The target is a NIPSNAP domain-containing protein from Aeromicrobium: MADEILELRQYTLKPGTRDGFIARFEREFLDTQEAVGIHVLGTFVDLDDADRFVWFRGFPSLEEREQSLAAFYGGPVWAAWGAETNADLIDSDDVLMLRPRPGKPGLPVSVFGELAVRVWTVGSDLDEASLVTAIDAAGGDVLLTHPGPNTFRLPVRDDRVVVALGGDGLPGGDLQRLRLAPTERPALR

The starting design is a 66-residue minibinder: SEEARRELLRDFSIALNAFEDAVFAYFRRKYAGSSDREMQSAYSPAYKGEVKKWYDILDAMLKALE

The predicted pose of the binder on its target:
Amino acid sequence: MADEILELRQYTLKPGTRDGFIARFEREFLDTQEAVGIHVLGTFVDLDDADRFVWFRGFPSLEEREQSLAAFYGGPVWAAWGAETNADLIDSDDVLMLRPRPGKPGLPVSVFGELAVRVWTVGSDLDEASLVTAIDAAGGDVLLTHPGPNTFRLPVRDDRVVVALGGDGLPGGDLQRLRLAPTERPALR
Amino acid sequence: SEEARRELLRDFSIALNAFEDAVFAYFRRKYAGSSDREMQSAYSPAYKGEVKKWYDILDAMLKALE
């Protein structure tokens, strides 16, 4: 299933709360997001930061993203569990709104081990085309900043990025590197 | 009581969603002649500052119900 929009979401949690947060997330927020058209593509712990939870969600279009987010965050499950969930969070606004390249998959369907994620800001030492070429040569998958506007009240980052999923021997100059392990309930996609 | 907590959480969610929608609409209107990235640069810090304040208030109210 190919989504036009993918969000890479990185949450910083209060110390000691990550396991409970993940348990609630998997119990309350996976199936209920799927029910309103939000594809939960993968949920992960950061192997290098015990307080970071990282996850991807996908949408078929910007219009469907707006409608589905309004349905979920305006719905009864978020009303019941959102406050407790936000009480665990230090920061939930590190959000990249991304797209795959045309005809390419967004996120692997199955991850049995570590997923490496690298993020570069475009326009510094490397341009987008050069980064994409390097990621392809390294065997990784590419996500790019989605060019469309954010039409929902949850903020997204304002920088233009190239994101690599996997790959070996990638160039330096990246803003961030993540080593991710899947949580116990793998994404349905 | 359990019912009182459920009612508070529901009413809080409704109020917060409405407030956030109004703030987002204000920023979109204020930045209508600008790129979306410029609007997000201004909006994201305002969102973080206000949402945390609202959740701190909710936490205090829930503790008062205990």
């Amino acid at each position: 299933m190919a989504d036009e929009i993918l969000e890479l979401r990185q949450y910083t949690l209060k110390p000691g709360t990550r396991d409970g947060f993940i348990a609630r997330f998997e119990r309350e927020f996976l199936d209920t997001q799927e029910a309103v058209g939000i594809h939960v593509l993968g949920t992960f712990v950061d192997l290098d930061d015990a307080d970071r939870f990282v996850w991807f969600r996908g949408f078929p279009s910007l219009e469907e993203r707006e409608q589905s987010l309004a349905a979920f965050y305006g719905g009864p499950v978020w009303a019941a569990w959102g406050a407790e969930t936000n009480a665990d969070l230090i920061d939930s606004d590190d959000v990249l709104m991304l797209r795959p390249r045309p005809g390419k998959p967004g996120l692997p369907v199955s991850v049995f081990g570590e997923l490496a994620v690298r993020v570069w800001t475009v326009g510094s030492d490397l341009d987008e085309a050069s980064l994409v070429t390097a990621i392809d040569a390294a065997g990784g998958d590419v996500l790019l900043t989605h060019p469309g506007p954010n039409t929902f009240r949850l903020p997204v980052r304002d920088d233009r990025v190239v994101v690599a999923l996997g790959g070996d021997g990638l160039p330096g100059g990246d803003l961030q590197r993540l080593r991710l392990a899947p949580t116990e309930r793998p994404a349905l996609r | 009581s359990e019912e009182a907590r459920r009612e508070l959480l529901r009413d809080f969610s409704i109020a917060l969603n409405a407030f956030e929608d109004a703030v987002f609409a204000y920023f979109r209107r204020k930045y209508a002649g600008s790129s979306d990235r410029e609007m997000q640069s201004a909006y994201s810090p305002a969102y973080k500052g206000e949402v945390k304040k609202w959740y701190d208030i909710l936490d205090a109210m829930l503790k008062a119900l205990e």

The binder lays two helices across a site with two parts. One is a helical stretch of the target that includes Ala79, Ala83 and Asn86. The other is made of target loops, around Asp93 and from Pro149 to Asp158. Each design below edits the parent sequence, meaning the best one so far. All binding effects are computed from modeled structures, and none has been measured in an experiment.

What does Asp36→Lys/Tyr55→Phe do to the starting design? Both positions are in the binder's second helix. Asp36 rests on target Pro149 and hydrogen-bonds to the Asn150 backbone, while Tyr55 lies against target Ala83 and Asn86, hydrogen-bonding to the latter.

Result: This design is expected to be a much weaker binder, and it cannot be placed reliably on the target. Reversing the charge at 36 or removing the hydroxyl at 55 could each disrupt a polar contact.

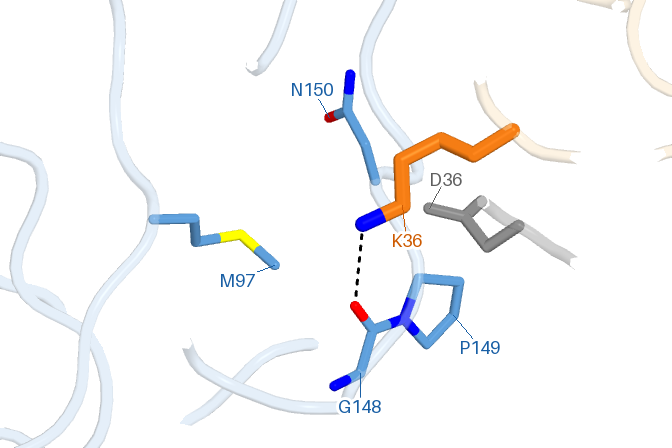
Asp36→Lys near target Pro149 and Asn150, with the old side chain gray, the new one orange and target residues blue. Throughout, dashed lines are the polar contacts of just the one model drawn; the text counts only contacts that most of the models share.

How does Glu20→Arg/Phe24→Tyr/Tyr47→Leu/Tyr55→Glu fare? In the first helix, Glu20 forms a salt bridge with target Arg153, and Phe24 covers target Thr151, Phe152 and Arg153. Tyr47 touches target Asp93 and Pro155, and Tyr55 meets target Ala83 and Asn86.

Result: It is predicted to bind far more weakly, with no dependable bound arrangement. Arg20 may repel target Arg153, but all the other edits alter aromatic contacts, so the cause stays open.

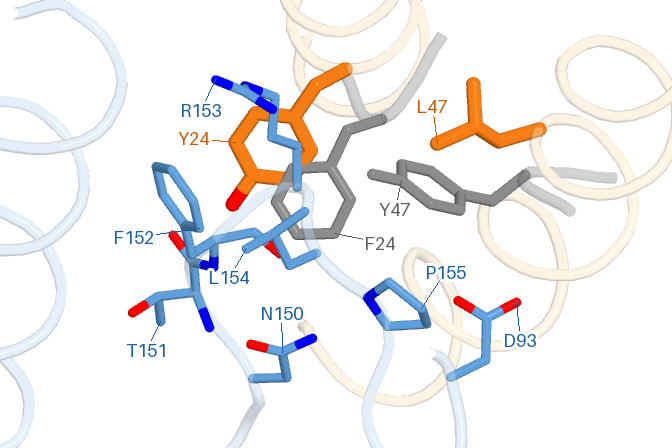
Phe24→Tyr and Tyr47→Leu with target Asp93, Phe152, Arg153 and Pro155.

What follows from Asn17→Thr/Glu20→Gln/Asp36→Asn/Asp56→Glu? Asn17 hydrogen-bonds to target Arg153 and the Tyr73 backbone, Glu20 pairs with that arginine, and Asp36 meets target Pro149 and Asn150. Asp56 has no lasting contact.

Result: These edits are expected to help, and all enter the parent sequence. Thr17 only grazes the target, Gln20 hydrogen-bonds to target Arg153 in place of the salt bridge, and Asn36 stays on target Pro149 without its backbone bond. Glu56 remains free, while binder Gln40 gains a hydrogen bond to the target Val156 backbone. Neutral amides may suit this loop, although no single edit can be credited.

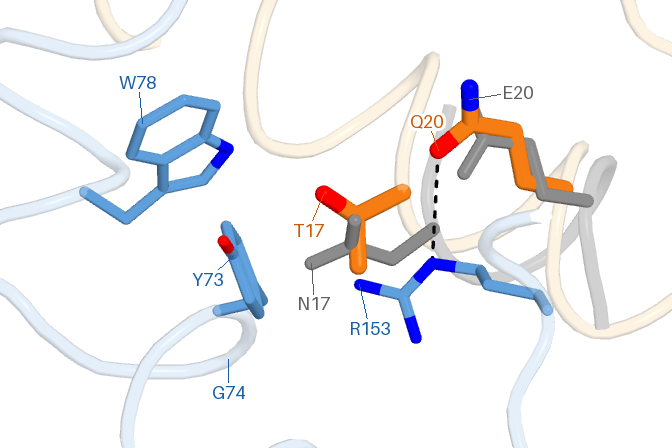
Asn17→Thr and Glu20→Gln with target Tyr73, Trp78 and Arg153.

What is the effect of Asp21→Glu/Phe24→Asp? Asp21 sits against target Arg153, its salt-bridge partner in the starting design, and Phe24 lies over the target loop from Thr151 to Arg153.

Result: The design is a far poorer predicted binder, and its position on the target is uncertain. A small carboxylate probably cannot replace the broad surface of a ring, even near an arginine. The longer side chain at 21 may also contribute.

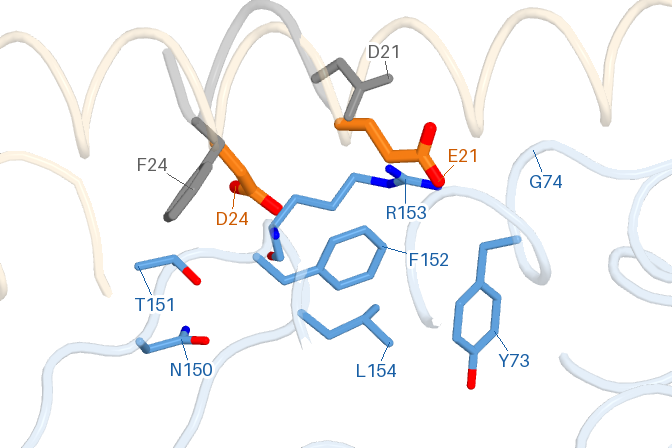
Phe24→Asp and Asp21→Glu, laid onto the parent's pose, with target Tyr73, Phe152 and Arg153.

What happens with Ser44→Arg/Gly49→Glu? In the second helix, Ser44 just brushes target Pro155 and Val156, and Gly49 has no regular partner on the target.

Result: The design is predicted to bind more tightly and becomes the parent sequence. Arg44 lies along target Val156 and Arg157 and hydrogen-bonds to the backbones of target Asp93 and Val156. Its length seems to let it bridge the two loops. Glu49 stays clear of the target, but replacing a flexible glycine could steady the helix.

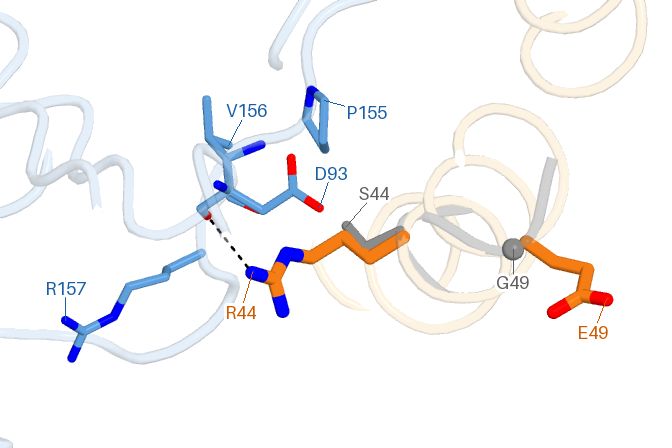
Ser44→Arg and Gly49→Glu with target Asp93, Val156 and Arg157.

How does Arg10→Leu/Phe24→Thr compare with this parent? Arg10, early in the first helix, leans on target Ala79, while Phe24 covers target Thr151 to Arg153.

Result: The pair is expected to hurt badly, and no trustworthy complex emerges. Threonine is much smaller than phenylalanine and less suited to a helix, which could explain the loss, though Leu10 may share responsibility.

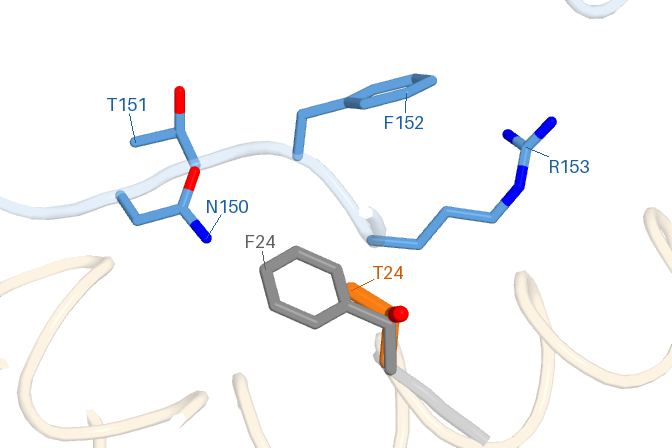
Phe24→Thr, laid onto the parent's pose, beside target Thr151, Phe152 and Arg153.

What about Ser13→Phe/Arg44→Gln? Ser13 fits against target Ala79 and hydrogen-bonds to the Trp78 backbone. Arg44 links the backbones of target Asp93 and Val156.

Result: A much weaker binder is expected, with no clear placement on the target. A phenyl ring may crowd the spot where serine approaches the target helix, and glutamine lacks arginine's reach and charge.

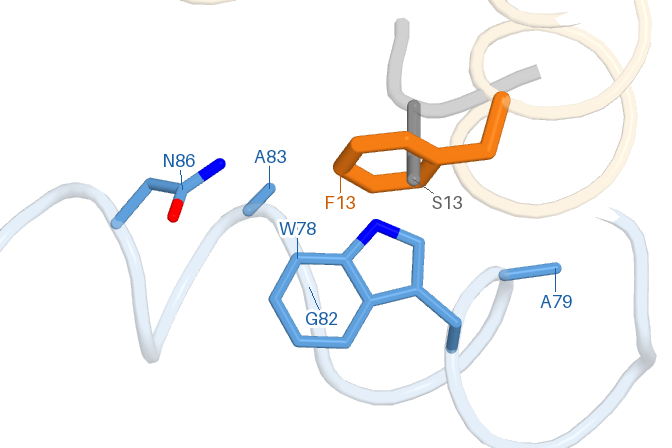
Ser13→Phe with target Trp78, Ala79, Gly82 and Ala83.

What comes of Arg10→Glu/Lys48→Asn? Arg10 touches target Ala79, and Lys48, in the second helix, forms a salt bridge with target Asp91.

Result: Predicted binding is about unchanged, so the parent sequence stays. Glu10 still touches target Ala79, and Asn48 hydrogen-bonds to target Asp93. Binder Arg44 gains a salt bridge to that aspartate but loses its bond to target Val156. Binder Arg28 loses its salt bridge to target Glu66, and binder Tyr47 leaves target Asp93. The gains and losses may simply cancel.

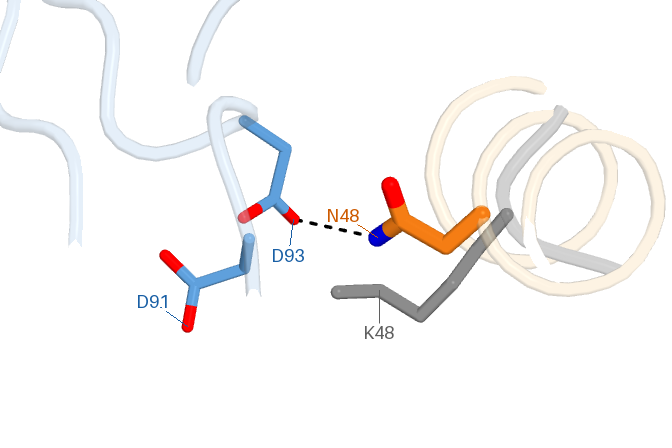
Lys48→Asn with target Asp91 and Asp93.

Where does Phe12→Met/Arg44→Trp lead? Phe12, in the first helix, rests on target Ala83, and Arg44 spans the target loops at Asp93 and Val156.

Result: This design is predicted to bind far more weakly. Met12 loses touch with the target, and Trp44 sits on target Pro155 without arginine's hydrogen bonds. Binder Gln40 gains a bond to target Asn150, but binder Asp21, Tyr43 and Tyr47 all lose some packing. The bulky indole may displace its neighbors while failing to bridge the loops.

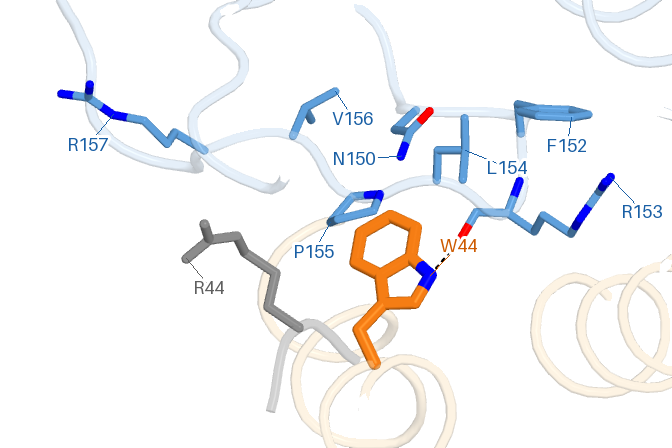
Arg44→Trp with target Pro155, Val156 and Arg157.

How does the binder respond to Leu9→Met/Phe24→Lys? Leu9, in the first helix, contacts target Ala83, and Phe24 lies on target Thr151 to Arg153.

Result: It becomes a much poorer predicted binder, and its bound position is unresolved. Lysine removes the ring and brings positive charge near target Arg153, a likelier cause than the mild edit at 9, although the two are not separated.

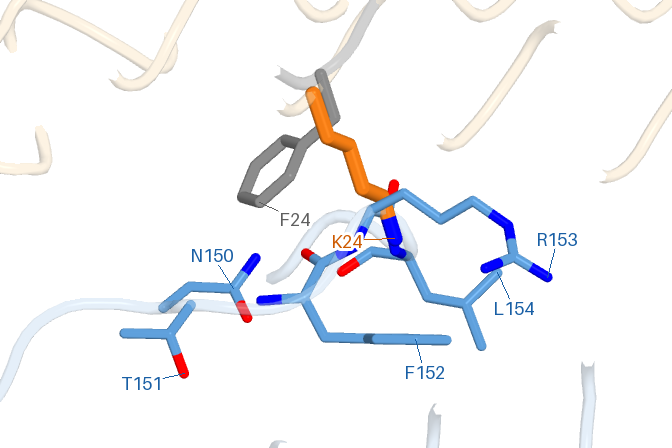
Phe24→Lys, laid onto the parent's pose, with target Thr151, Phe152 and Arg153.

What does Ser13→Asp/Thr17→Tyr bring? Ser13 bonds to the target Trp78 backbone and touches Ala79. One turn along, Thr17 rests against target Arg153 in the current parent.

Result: These edits are expected to hurt greatly. Asp13 loses the backbone bond and only skims target Gly82 and Ala83, while Tyr17 keeps contact with target Arg153. Binder Phe12 and Ile14 come off the target helix, and Arg44 loses its bond to target Val156. Extra charge or bulk here plausibly holds the helices apart.

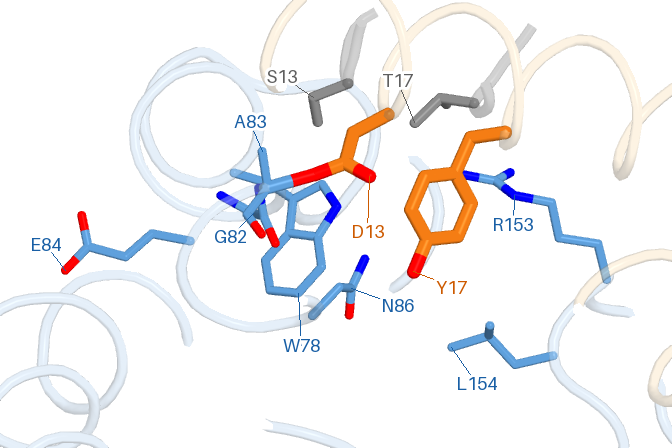
Ser13→Asp and Thr17→Tyr with target Trp78, Gly82, Ala83 and Arg153.

How does Thr17→Asn/Gln20→Glu/Arg44→Ala/Tyr47→Phe turn out? Thr17 and Gln20 both meet target Arg153, Arg44 bridges the loops, and Tyr47 lies on target Asp93, Leu154 and Pro155.

Result: It is expected to be a far weaker binder. Asn17 hydrogen-bonds to target Arg153 and Glu20 recovers its salt bridge, but neither Ala44 nor Phe47 holds on to the target. Contacts elsewhere shift both ways. The restored charge pair apparently cannot offset what the second helix gives up.

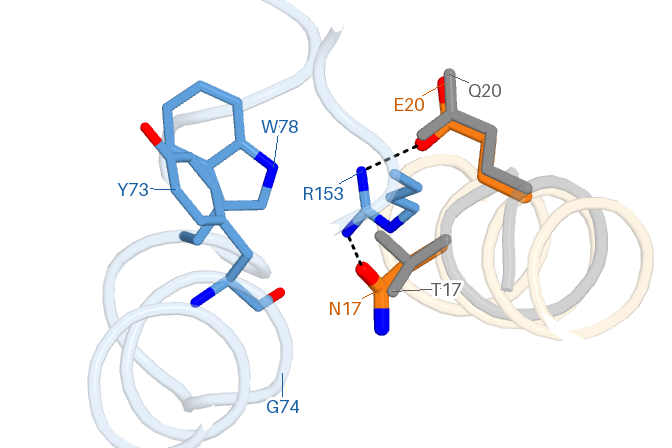
Thr17→Asn and Gln20→Glu with target Tyr73, Trp78 and Arg153.

What changes with Phe24→Tyr/Leu58→Phe? Phe24 covers target Thr151 to Arg153, and Leu58, late in the second helix, makes only glancing contact with target Ala83.

Result: The design is predicted to bind much more weakly. Tyr24 hydrogen-bonds to the target Phe152 backbone and Phe58 settles on target Ala83. However, the ring at 24 no longer rests on target Thr151, binder Gln20 leaves target Arg153, and binder Arg28 parts from target Glu66. Accommodating the new contacts may cost more than they return.

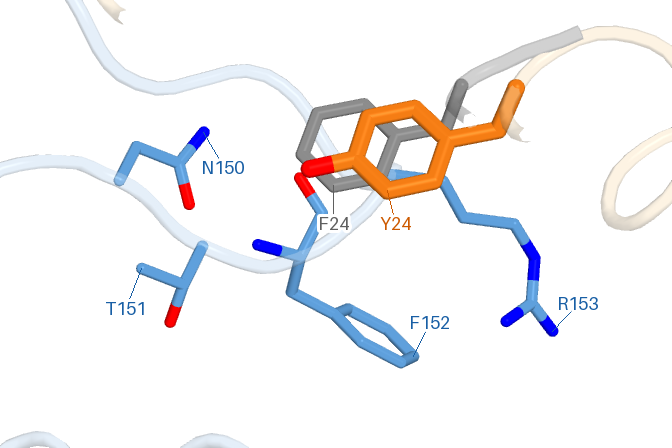
Phe24→Tyr with target Thr151, Phe152 and Arg153.

What happens when the pairing is Phe24→Tyr/Tyr43→Ala? Phe24 lies on the same loop, and Tyr43, in the second helix, touches target Arg153 and Pro155 and hydrogen-bonds to the Arg153 backbone.

Result: This is a poorer predicted binder than the parent sequence. Tyr24 bonds to the backbones of target Thr151 and Phe152, and binder Gln40 adds backbone bonds nearby. Ala43 falls out of contact, and binder Leu9, Asp21 and Arg28 also lose interactions. The new hydrogen bonds seem not to repay the lost packing. The contacts do not clearly explain why the drop is smaller than in the previous design.

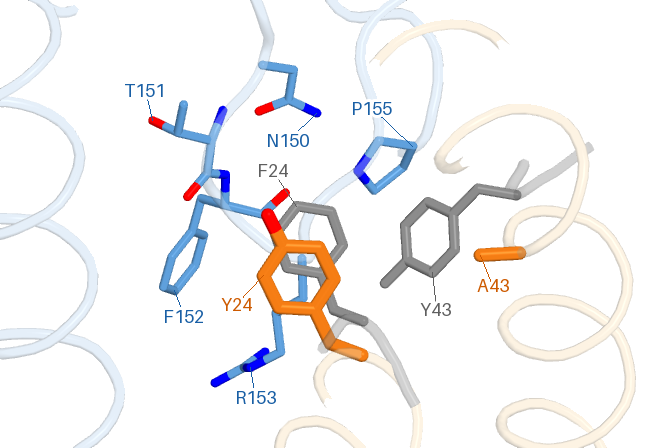
Phe24→Tyr and Tyr43→Ala with target Thr151, Phe152, Arg153 and Pro155.

How does Asn36→Gln/Arg44→Trp perform? In the current parent, Asn36 touches target Pro149 and bonds to the Asn150 backbone, while Arg44 bonds to target Asp93 and Val156.

Result: The pair is expected to hurt severely. Gln36 keeps asparagine's contacts, whereas Trp44 again rests only on target Pro155, and binder Tyr43 and Tyr47 again lose packing. The repeated pattern points to tryptophan as the likely cause.

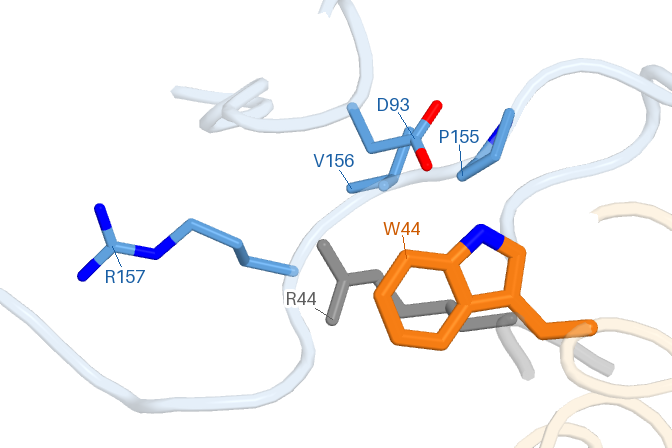
Arg44→Trp with target Asp93, Pro155, Val156 and Arg157.

What does Lys48→Asn/Val51→Met do? Lys48 pairs with target Asp91, and Val51, a turn further along the second helix, makes no consistent contact.

Result: The design is expected to be a stronger binder, and both edits are kept. Asn48 hydrogen-bonds to target Asp93, and Met51 reaches target Asn86. As before with Asn48, binder Arg44 trades its bond to target Val156 for a salt bridge with target Asp93, which binder Tyr47 leaves. Binder Arg37 also gains a bond to the target Asp158 backbone. Since Asn48 with Glu10 makes little difference, methionine's longer reach may supply the gain, though it is never tried alone.

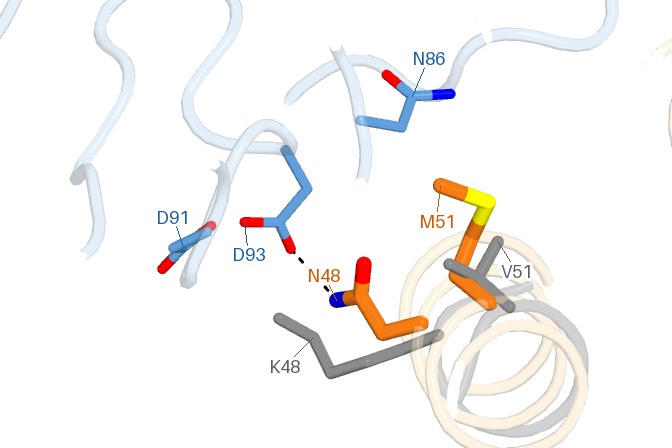
Lys48→Asn and Val51→Met with target Asn86, Asp91 and Asp93.

This design is the best overall and a far better predicted binder than the start. It carries Asn17→Thr/Glu20→Gln/Asp36→Asn/Ser44→Arg/Lys48→Asn/Gly49→Glu/Val51→Met/Asp56→Glu.

Its sequence is: SEEARRELLRDFSIALTAFQDAVFAYFRRKYAGSSNREMQSAYRPAYNEEMKKWYEILDAMLKALE

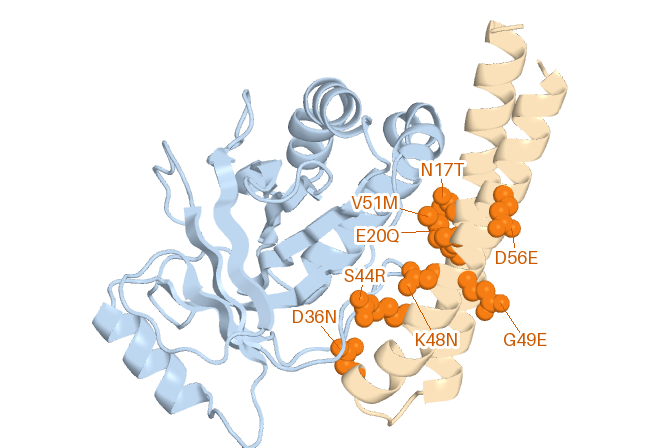
The final complex, with the target pale blue, the binder pale orange and side chains that differ from the start as orange spheres.

The predictions favor a binder that surrounds target Arg153 and hydrogen-bonds to the backbone of its loop. Binder Phe24 and Tyr43 supply aromatic surfaces, Thr17, Gln20 and Asp21 give the arginine polar neighbors, and Asn36, Arg37, Gln40 and Tyr43 bond to the loop backbone. Toward target Asp93, they favor a long, positive arginine at binder position 44 and accept a small amide at 48, with Tyr47 resting on target Pro155. Against the target helix, the favored design has a small serine at 13, a flexible methionine at 51 and a hydrogen-bonding tyrosine at 55.

The predictions disfavor designs with Asp, Thr, Lys or even Tyr at binder position 24, with Gln, Trp or Ala at 44, or with Phe or Asp at 13, as well as those that replace the tyrosines at 43, 47 or 55. Every edit is tried alongside others, so these preferences are inferences, best supported at positions 24 and 44, where the pattern recurs.